Designing a minibinder against RimM

The target was RimM from Erysipelotrichaceae, a maturation factor that helps bacteria assemble the small ribosomal subunit.

Target sequence, which may represent a single domain: MIKVAKIINTRGLKGECKLYLYTDQARDRFSQGVVLYENGDRNQPIHPISYSEYKGFGYAKFKEIADIDQAKQHQGMDLYLSKEDLPESDEDEFYYSDLNGLHAIDQNGEDLGKVSDILETGATHPILRISKGSQSFMVPFAEAFVEEVDLEAGQIVIHMMEGLR

The binder began as an 82-residue miniprotein: DKSDEKVLYLFKKYLYPFFQIYYYYYLENGIDADDFFDKKFDKILKKSDKEKKKIIKKIKKNKPNASQSEIAFKLFRTLFNQ

Structure prediction before any mutation:
């Protein structure tokens, strides 16, 4: 299963949920007819009925969430899409999954750790989590921050700059 | 200046990723900062390109060897902290 969003807050009194997005295809992932699964549990299906975006966040209503009290009960849940329900045209998700586990170094060759997670946002650039021991930081997967990707060597070169860590 | 325009282009291109990184750090630390981030986003959007270019010039003066991407990220951090 692929994580597409987290319910992070409520909006209004009629069950609308604020979403932190992990996908740049949120309009497709939250369209009517799509089935999502709370915390990746196939016994906890949830059905989007409306979707909008505002300032980089998603806002959705679901059949199962009719009011603010129900929305609060679902706050903090991760929403997943079954890989079997993905269109074949989503080839970019295969490329991004190949980044997991790459050894990360900075522009001077210093060890940054490994790519431990890929956060697909509503923006055009996913965010990489780089972890070393108990420490981690995030960097956009974009030309400004990623100098090189070498899948054969298992390495990614990050242009480190003040404020990323 | 063409280099200032490139910095503004990069800033606009990466504005949402920059916000999502900062928001995600607050979320992971259990801080509910929705109203704070909403106000910061609006404040940053209200700044004109002319005002942003003034900040870019100050950054270049203080860090003459910084790349355009470094300047764009410093511009974001400067505006976010205002």
């Amino acid at each position: 299963m692929i994580k597409v969003a987290k319910i992070i807050n409520t909006r209004g009194l009629k069950g609308e949920c604020k979403l932190y997005l992990y996908t740049d295809q949120a309009r497709d992932r939250f369209s009517q007819g799509v089935v999502l699964y709370e915390n990746g549990d196939r016994n906890q299906p949830i059905h989007p009925i409306s979707y909008s975006e505002y300032k980089g966040f998603g806002y959705a209503k679901f059949k199962e969430i009719a009011d603010i009290d129900q929305a609060k009960q679902h706050q903090g849940m991760d929403l997943y899409l079954s890989k079997e329900d993905l269109p074949e045209s989503d080839e970019d998700e295969f490329y991004y999954s190949d980044l997991n586990g790459l050894h990360a170094i900075d522009q001077n060759g210093e060890d940054l750790g490994k790519v431990s997670d890929i956060l697909e946002t509503g923006a055009t650039h996913p965010i990489l989590r780089i972890s070393k021991g108990s420490q981690s930081f995030m960097v956009p997967f974009a030309e400004a921050f990623v100098e090189e990707v070498d899948l054969e060597a298992g390495q990614i070169v990050i242009h480190m700059m003040e404020g990323l860590r | 200046d063409k280099s200032d325009e490139k910095v503004l282009y990069l800033f606009k291109k990466y504005l949402y990723p920059f916000f999502q990184i900062y928001y995600y750090y607050y979320l992971e630390n259990g801080i509910d900062a929705d109203d704070f981030f909403d106000k910061k986003f609006d404040k940053i959007l209200k700044k004109s390109d002319k005002e942003k270019k003034k900040i870019i010039k100050k950054i270049k003066k203080n860090k003459p060897n910084a790349s355009q991407s470094e300047i764009a990220f410093k511009l974001f951090r400067t505006l976010f902290n205002q």

The site on RimM combined strands and loops. The strands supplied the nonpolar L119, I127 and F137 to P140, along with the positively charged R129. The loops contributed T121, A123 to H125, A142 to F145 and H159 to L164.

Every structure and every effect on binding described here was predicted by computation, not measured. A script chose the mutations and applied each set to the best design so far. The starting design could not be placed reliably on the target.

Trial 1. I21L, D38Q and F73H left the modelled interaction about the same. They reshaped a nonpolar side chain in binder helix 1, removed a charge from helix 2 and made a ring in helix 4 more polar. The binder still had no dependable position from which to read contacts, and the mutations were dropped.

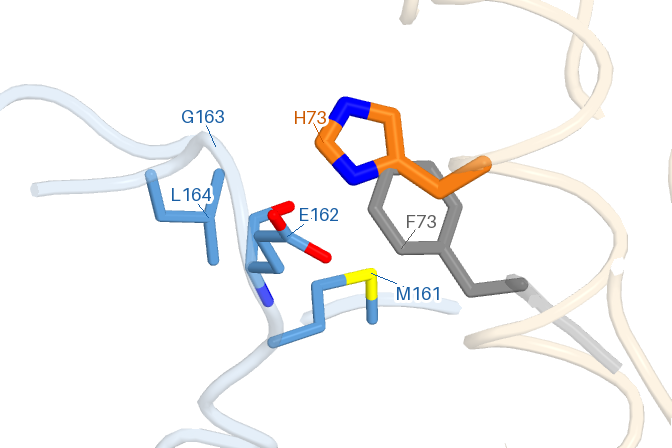
F73H is shown with target residues M161 to L164, with the old side chain in gray, the new one in orange and the target's residues in blue. Here and below, any dashes link polar atoms that lie close in one sampled model; a bond that most other predictions lack is treated as absent in the text.

Trial 2. Y24I, F41Y and F73I made no appreciable difference to the modelled interaction. Trading rings for branched side chains in helices 1 and 4, while adding a hydroxyl in helix 2, produced no convincing complex. The starting design was retained.

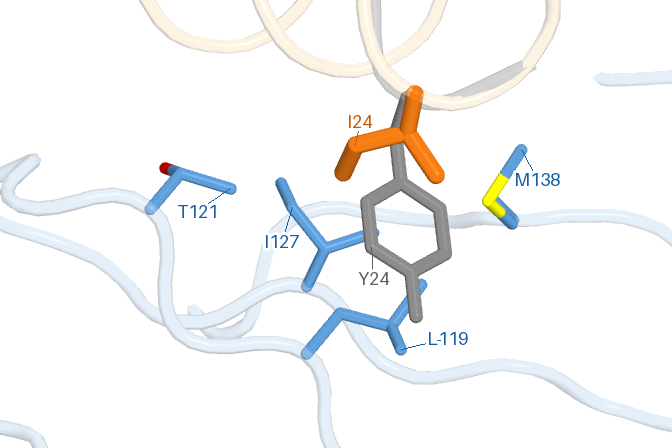
Y24I is shown in an overlay beside target L119, T121, I127 and M138.

Trial 3. With P17E, Q20I and S69P, the modelled interaction became far stronger. The binder now took up a defined position. In helix 1, E17 lay against target A123, H125, I127 and P140 and hydrogen-bonded to both the backbone and side chain of H125. Binder I20 met target T121, while P69 in helix 4 rested on target A144. Glutamate is a good hydrogen-bond acceptor, and removing a proline may also have steadied helix 1, but no single mutation could be credited. All three were carried forward.

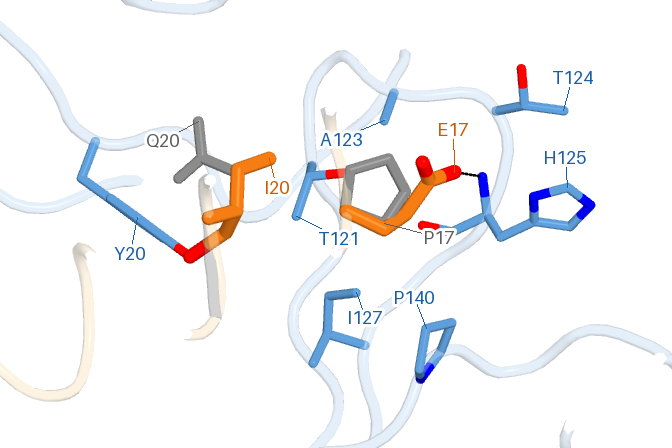
P17E and Q20I appear with target T121, A123, H125, I127 and P140.

Trial 4. I21V, Y24A and S67A greatly weakened the modelled interaction, and the binder lost its defined position. In helix 1, I21 had nestled against target I127, M138, V139 and P140, and Y24 had covered target L119 and M138. Binder S67, in a loop, had only grazed target H159. Shortening the helix 1 side chains probably left the nonpolar strand surface poorly filled, though neither change was tested alone. The set was discarded.

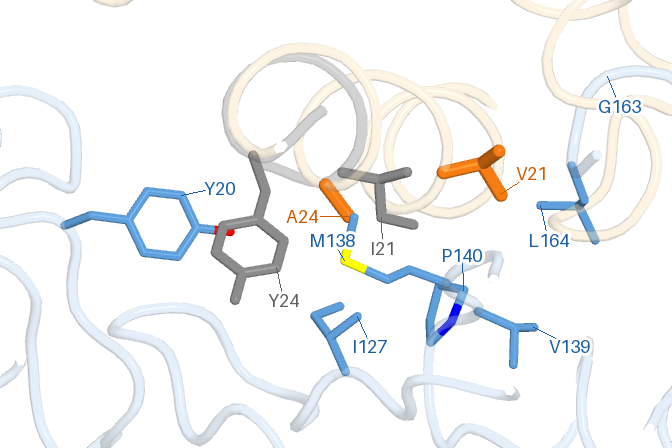
Y24A and I21V are overlaid near target I127, M138, V139 and P140.

Trial 5. After Y16F, I20Q and L27D, all in helix 1, the modelled interaction was weaker. Binder Y16 had leaned on target A123, whereas F16 only brushed it and target Y20 and G56. Binder Q20 gave up target T121 for I127 and Y20, making a backbone hydrogen bond with the latter. Binder position 27 had no lasting contact in either form, but I21 lost target V139. The new polar contact may have been a poor exchange for nonpolar packing, and none of the mutations was kept.

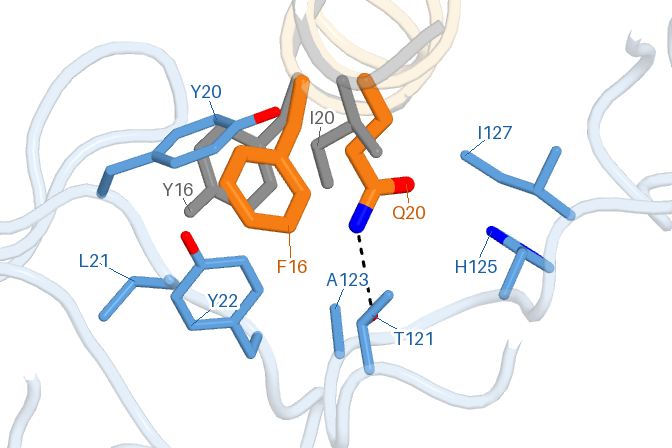
An overlay shows Y16F and I20Q among target Y20, T121, A123 and I127.

Trial 6. Y23L left the modelled interaction essentially unchanged. The tyrosine in binder helix 1 had lacked a consistent partner, while the leucine reached target Y20. An added contact was therefore no guarantee of a predicted gain, and the tyrosine stayed.

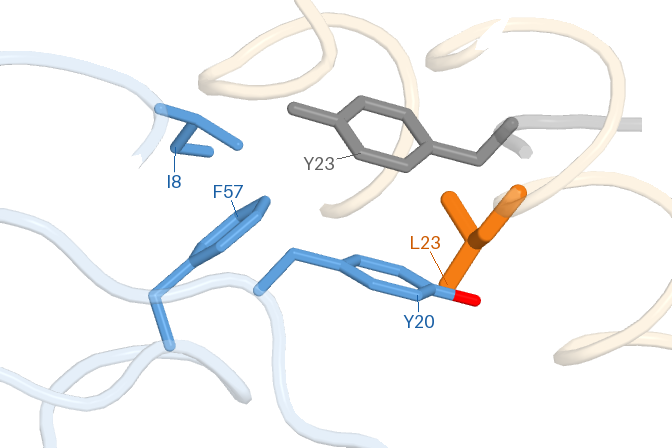
Y23L is drawn beside target I8, Y20 and F57.

Trial 7. Y14F made the modelled interaction weaker. With or without its hydroxyl, this helix 1 ring sat against target H125, A142, A144 and F145. Elsewhere, binder R77 lost its packing against target E162, while binder F41 reached target K55 and binder S67 hydrogen-bonded to target H159. The hydroxyl appeared to matter, but the local contacts did not explain why. Tyrosine was retained.

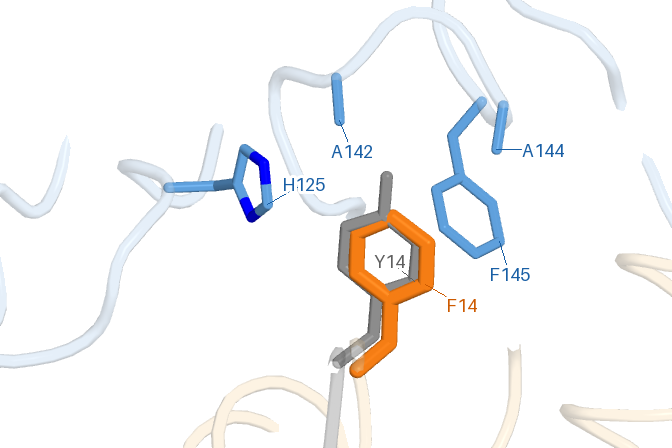
Y14F appears among target H125, A142, A144 and F145.

Trial 8. D42Y, P69A and R77H produced a much weaker modelled interaction, and the binder shifted on the target. In helix 4, position 69 moved from target A144 to F145. Binder R77 had lain along target E162 and G163 and hydrogen-bonded to the E162 backbone, but the shorter histidine held none of these contacts. Binder I21 also lost target V139, and binder F73 lost target M161. Position 42 in helix 2 never engaged the target, so the helix 4 mutations were the likelier cause. All three were dropped.

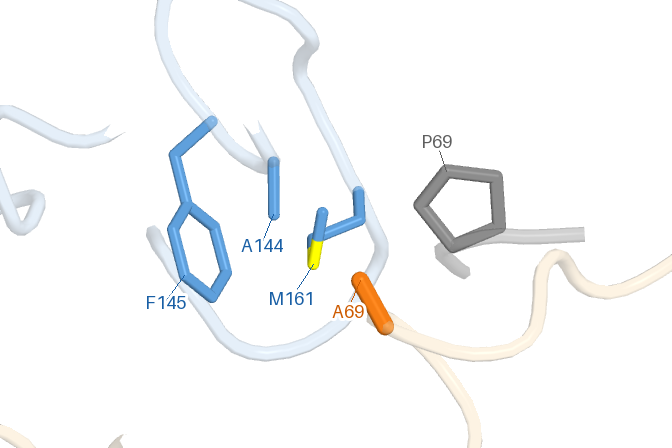
P69A is shown with target A144, F145 and M161.

Trial 9. Y16E strengthened the modelled interaction. The helix 1 tyrosine had pressed against target A123, which the glutamate scarcely reached, and binder S67 gained a hydrogen bond to target H159. A flexible polar side chain may have suited this lightly engaged position better than a bulky ring, although the contacts gave no firm explanation. The mutation was carried forward.

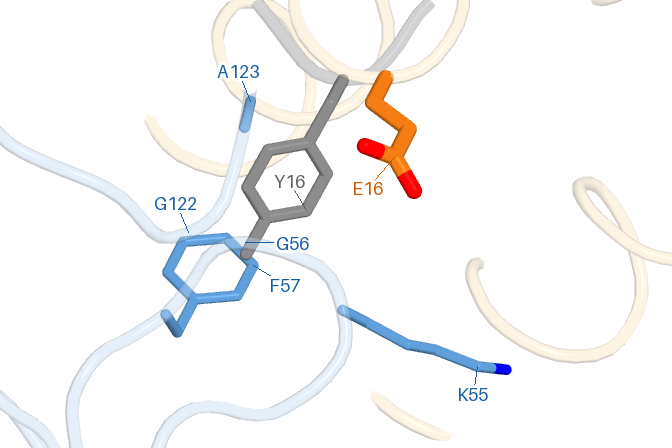
Y16E is drawn with target K55, G56, F57, G122 and A123.

Trial 10. With Y24I and F41Y, the modelled interaction grew stronger. Binder I24 kept the tyrosine's contacts with target Y20 and M138 but gave up L119, while position 41 in helix 2 had no stable contact before or after. A compact nonpolar side chain may have fitted better over M138, though the two effects could not be separated. Both mutations were kept. They had brought no benefit alongside F73I in trial 2, which showed how much an outcome depended on the rest of the sequence.

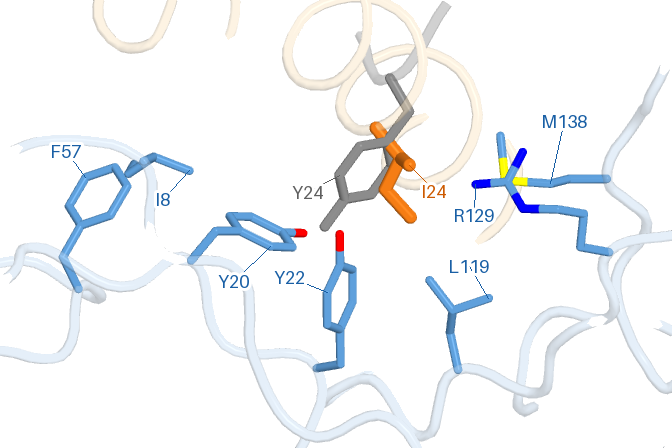
Y24I appears beside target Y20, L119, R129 and M138.

Trial 11. E17M, Y23V and P69Y weakened the modelled interaction sharply, leaving no reliable arrangement of the two chains. Binder E17 had hydrogen-bonded to the backbone of target T124 and H125 and to the H125 side chain, a role that methionine could not fill. Binder Y23 had by now been touching target Y20, and binder P69 had rested on target A144, where a tyrosine might have been too large. Any of these changes could have contributed, and all were discarded.

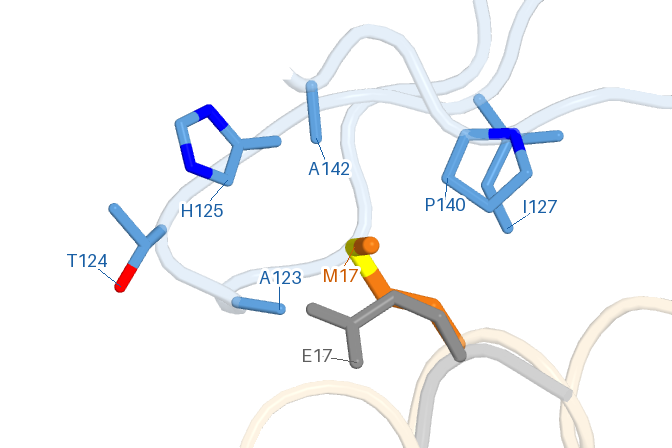
E17M is shown with target A123, T124, H125 and P140.

Trial 12. E16Q, F18I and L27K, all in helix 1, gave a stronger modelled interaction. Binder Q16 settled against target A123, which the glutamate had only skimmed, and I18 took over the phenylalanine's contact with target F145. Binder L27 had been touching target I8 and Y20, whereas K27 had no persistent partner. Isoleucine may have fitted F145 more comfortably, and lysine generally suits exposure to water. The three went forward together.

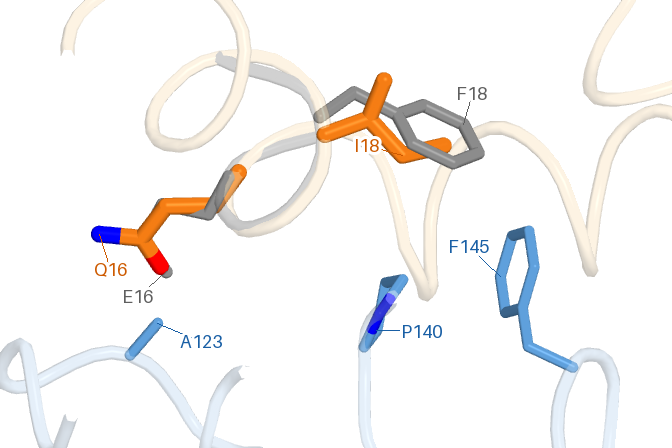
F18I and E16Q are drawn with target A123, P140 and F145.

Trial 13. Under I18F and F73L, the modelled interaction weakened. Both binder positions kept their partners: target F145 for position 18, and target M161, G163 and L164 for position 73. Other helix 4 contacts changed, however. Binder P69 reached target M161 and K74 formed a salt bridge with target E162, but binder E70 came near that same negative charge, and R77 lost its hydrogen bond to the E162 backbone. Those costs may have outweighed the gains, or the restored ring at position 18 may have fitted less well. Neither mutation was kept.

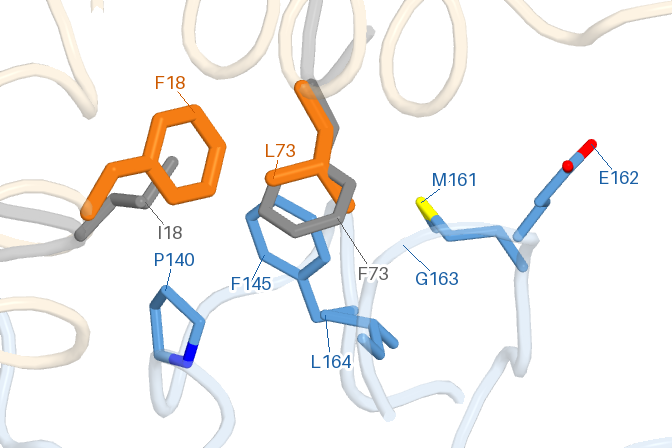
F73L and I18F are overlaid near target F145 and M161 to L164.

Trial 14. Q16E had little effect on the modelled interaction. Either side chain lay against target A123, which has no charge to favor one over the other. This suggested that the gain in trial 12 had owed more to F18I, L27K or both. Glutamine remained in the best design so far.

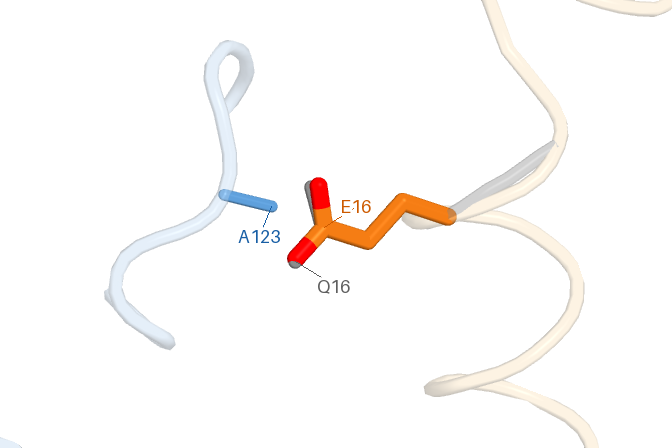
Q16E is shown next to target A123.

Trial 15. E17I and F73V left the modelled interaction far weaker. Binder I17 touched target H125, I127 and P140, but its hydrocarbon side chain could not make the glutamate's hydrogen bonds. The smaller V73 kept target M161 and G163 while exchanging L164 for F145. Binder I18 lost target F145, and binder R77 lost its bond to the target E162 backbone, although K74 gained a salt bridge to that residue. As in trial 11, the result pointed to the E17 hydrogen bonds without isolating them. The pair was dropped.

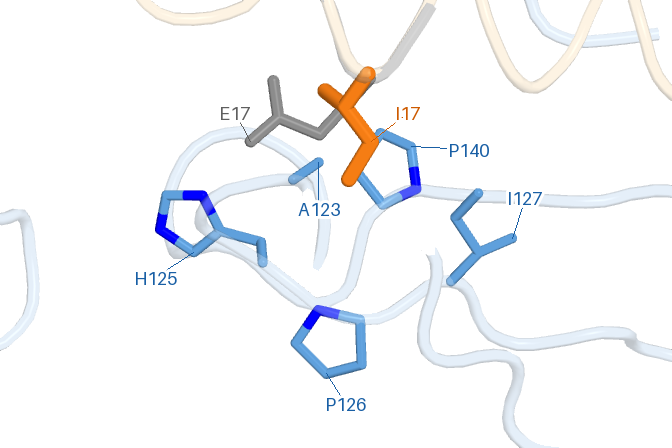
An overlay shows E17I with target A123, H125, I127 and P140.

Trial 16. Q16W and Y25V weakened the modelled interaction. The tryptophan still met target A123, and its bulk brought no new partner. Binder Y25, in helix 1, had lain against target M138 and hydrogen-bonded to its backbone, whereas valine, short and without a hydroxyl, hardly reached it. Binder E17 also lost its bond to the target T124 backbone. These missing hydrogen bonds plausibly explained the decline, and both mutations were set aside.

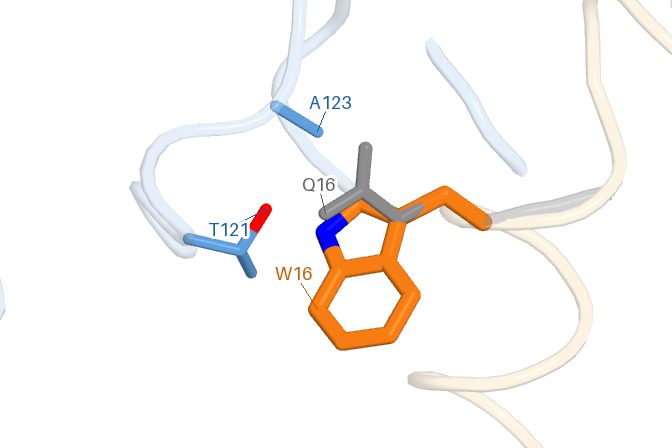
Q16W appears with target T121 and A123.

Trial 17. With I24V, E28I and E70R, the modelled interaction became much weaker, and the binder could no longer be placed with confidence. Binder I24 had contacted target M138, E28 in the same helix had formed a salt bridge with target R129, and E70 in helix 4 had leaned on target M161. The set trimmed a nonpolar contact, removed the salt bridge's acid and reversed a charge all at once, so the cause remained unresolved. It was not carried forward.

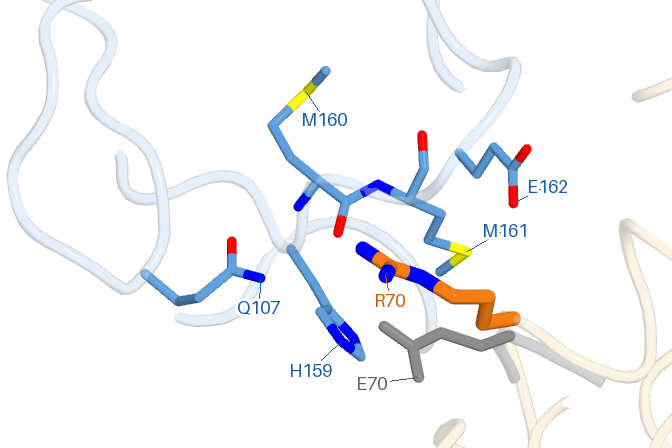
E70R is overlaid near target H159, M160, M161 and E162.

Trial 18. F19Y alone made the modelled interaction far weaker. The helix 1 phenylalanine had made no regular contact with the target. The tyrosine reached target K55, outside the main site, and binder Y25 lost its hydrogen bond to the target M138 backbone. The new contact may have drawn the helix out of alignment, though these changes did not fully explain so large an effect. Phenylalanine stayed.

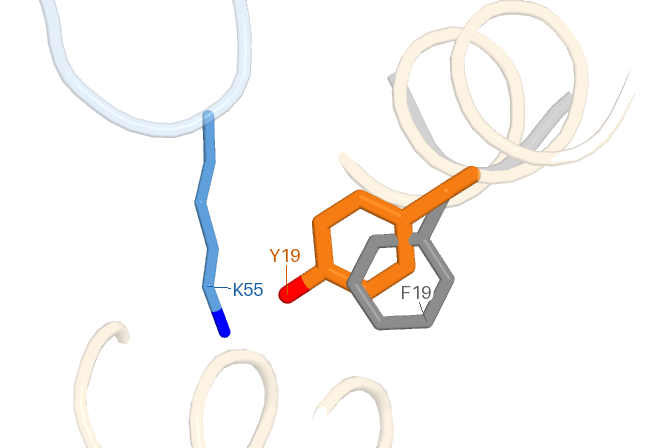
F19Y is shown in an overlay with target K55.

The best design overall came from trial 12, and its modelled interaction was far stronger than that of the start. Relative to the starting design, it carried Y16Q, P17E, F18I, Q20I, Y24I, L27K, F41Y and S69P.

Final sequence: DKSDEKVLYLFKKYLQEIFIIYYIYYKENGIDADDFFDKKYDKILKKSDKEKKKIIKKIKKNKPNASQPEIAFKLFRTLFNQ

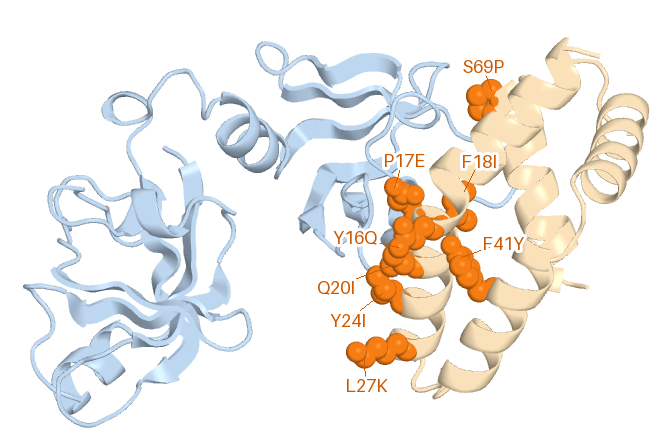
The whole final complex is shown with the target in pale blue, the binder in pale orange and the side chains that differ from the start as orange spheres.

The predictions favored a binder that laid helix 1 across the target's strands and neighboring loops, combining nonpolar packing with well-placed polar groups. Isoleucines supplied much of the packing: binder I18 against target F145, I20 against target T121 and I127, I21 against target I127 and M138 to P140, and I24 against target M138. Around them, the favored polar groups were a glutamate at binder position 17 for target T124 and H125, a tyrosine at 25 for the target M138 backbone, and an acid at 28 for target R129. Single mutations showed a predicted preference for tyrosine over phenylalanine at binder position 14 and for glutamate over tyrosine at 16, where glutamine served about as well as glutamate.

On helix 4, the predictions favored proline at 69 against target A144, phenylalanine at 73 against target M161, G163 and L164, and an arginine at 77 long enough to reach the target E162 backbone. Binder E70 on target M161 and a salt bridge from binder loop residue K63 to target E162 completed the interface. Most preferences on both helices rested on grouped mutations and were less certain individually. With that caution, the predictions argued against a nonpolar residue at binder position 17, a tyrosine at 19, the loss of the acid at 28, and side chains smaller than the final ones at 21, 24, 25, 73 and 77.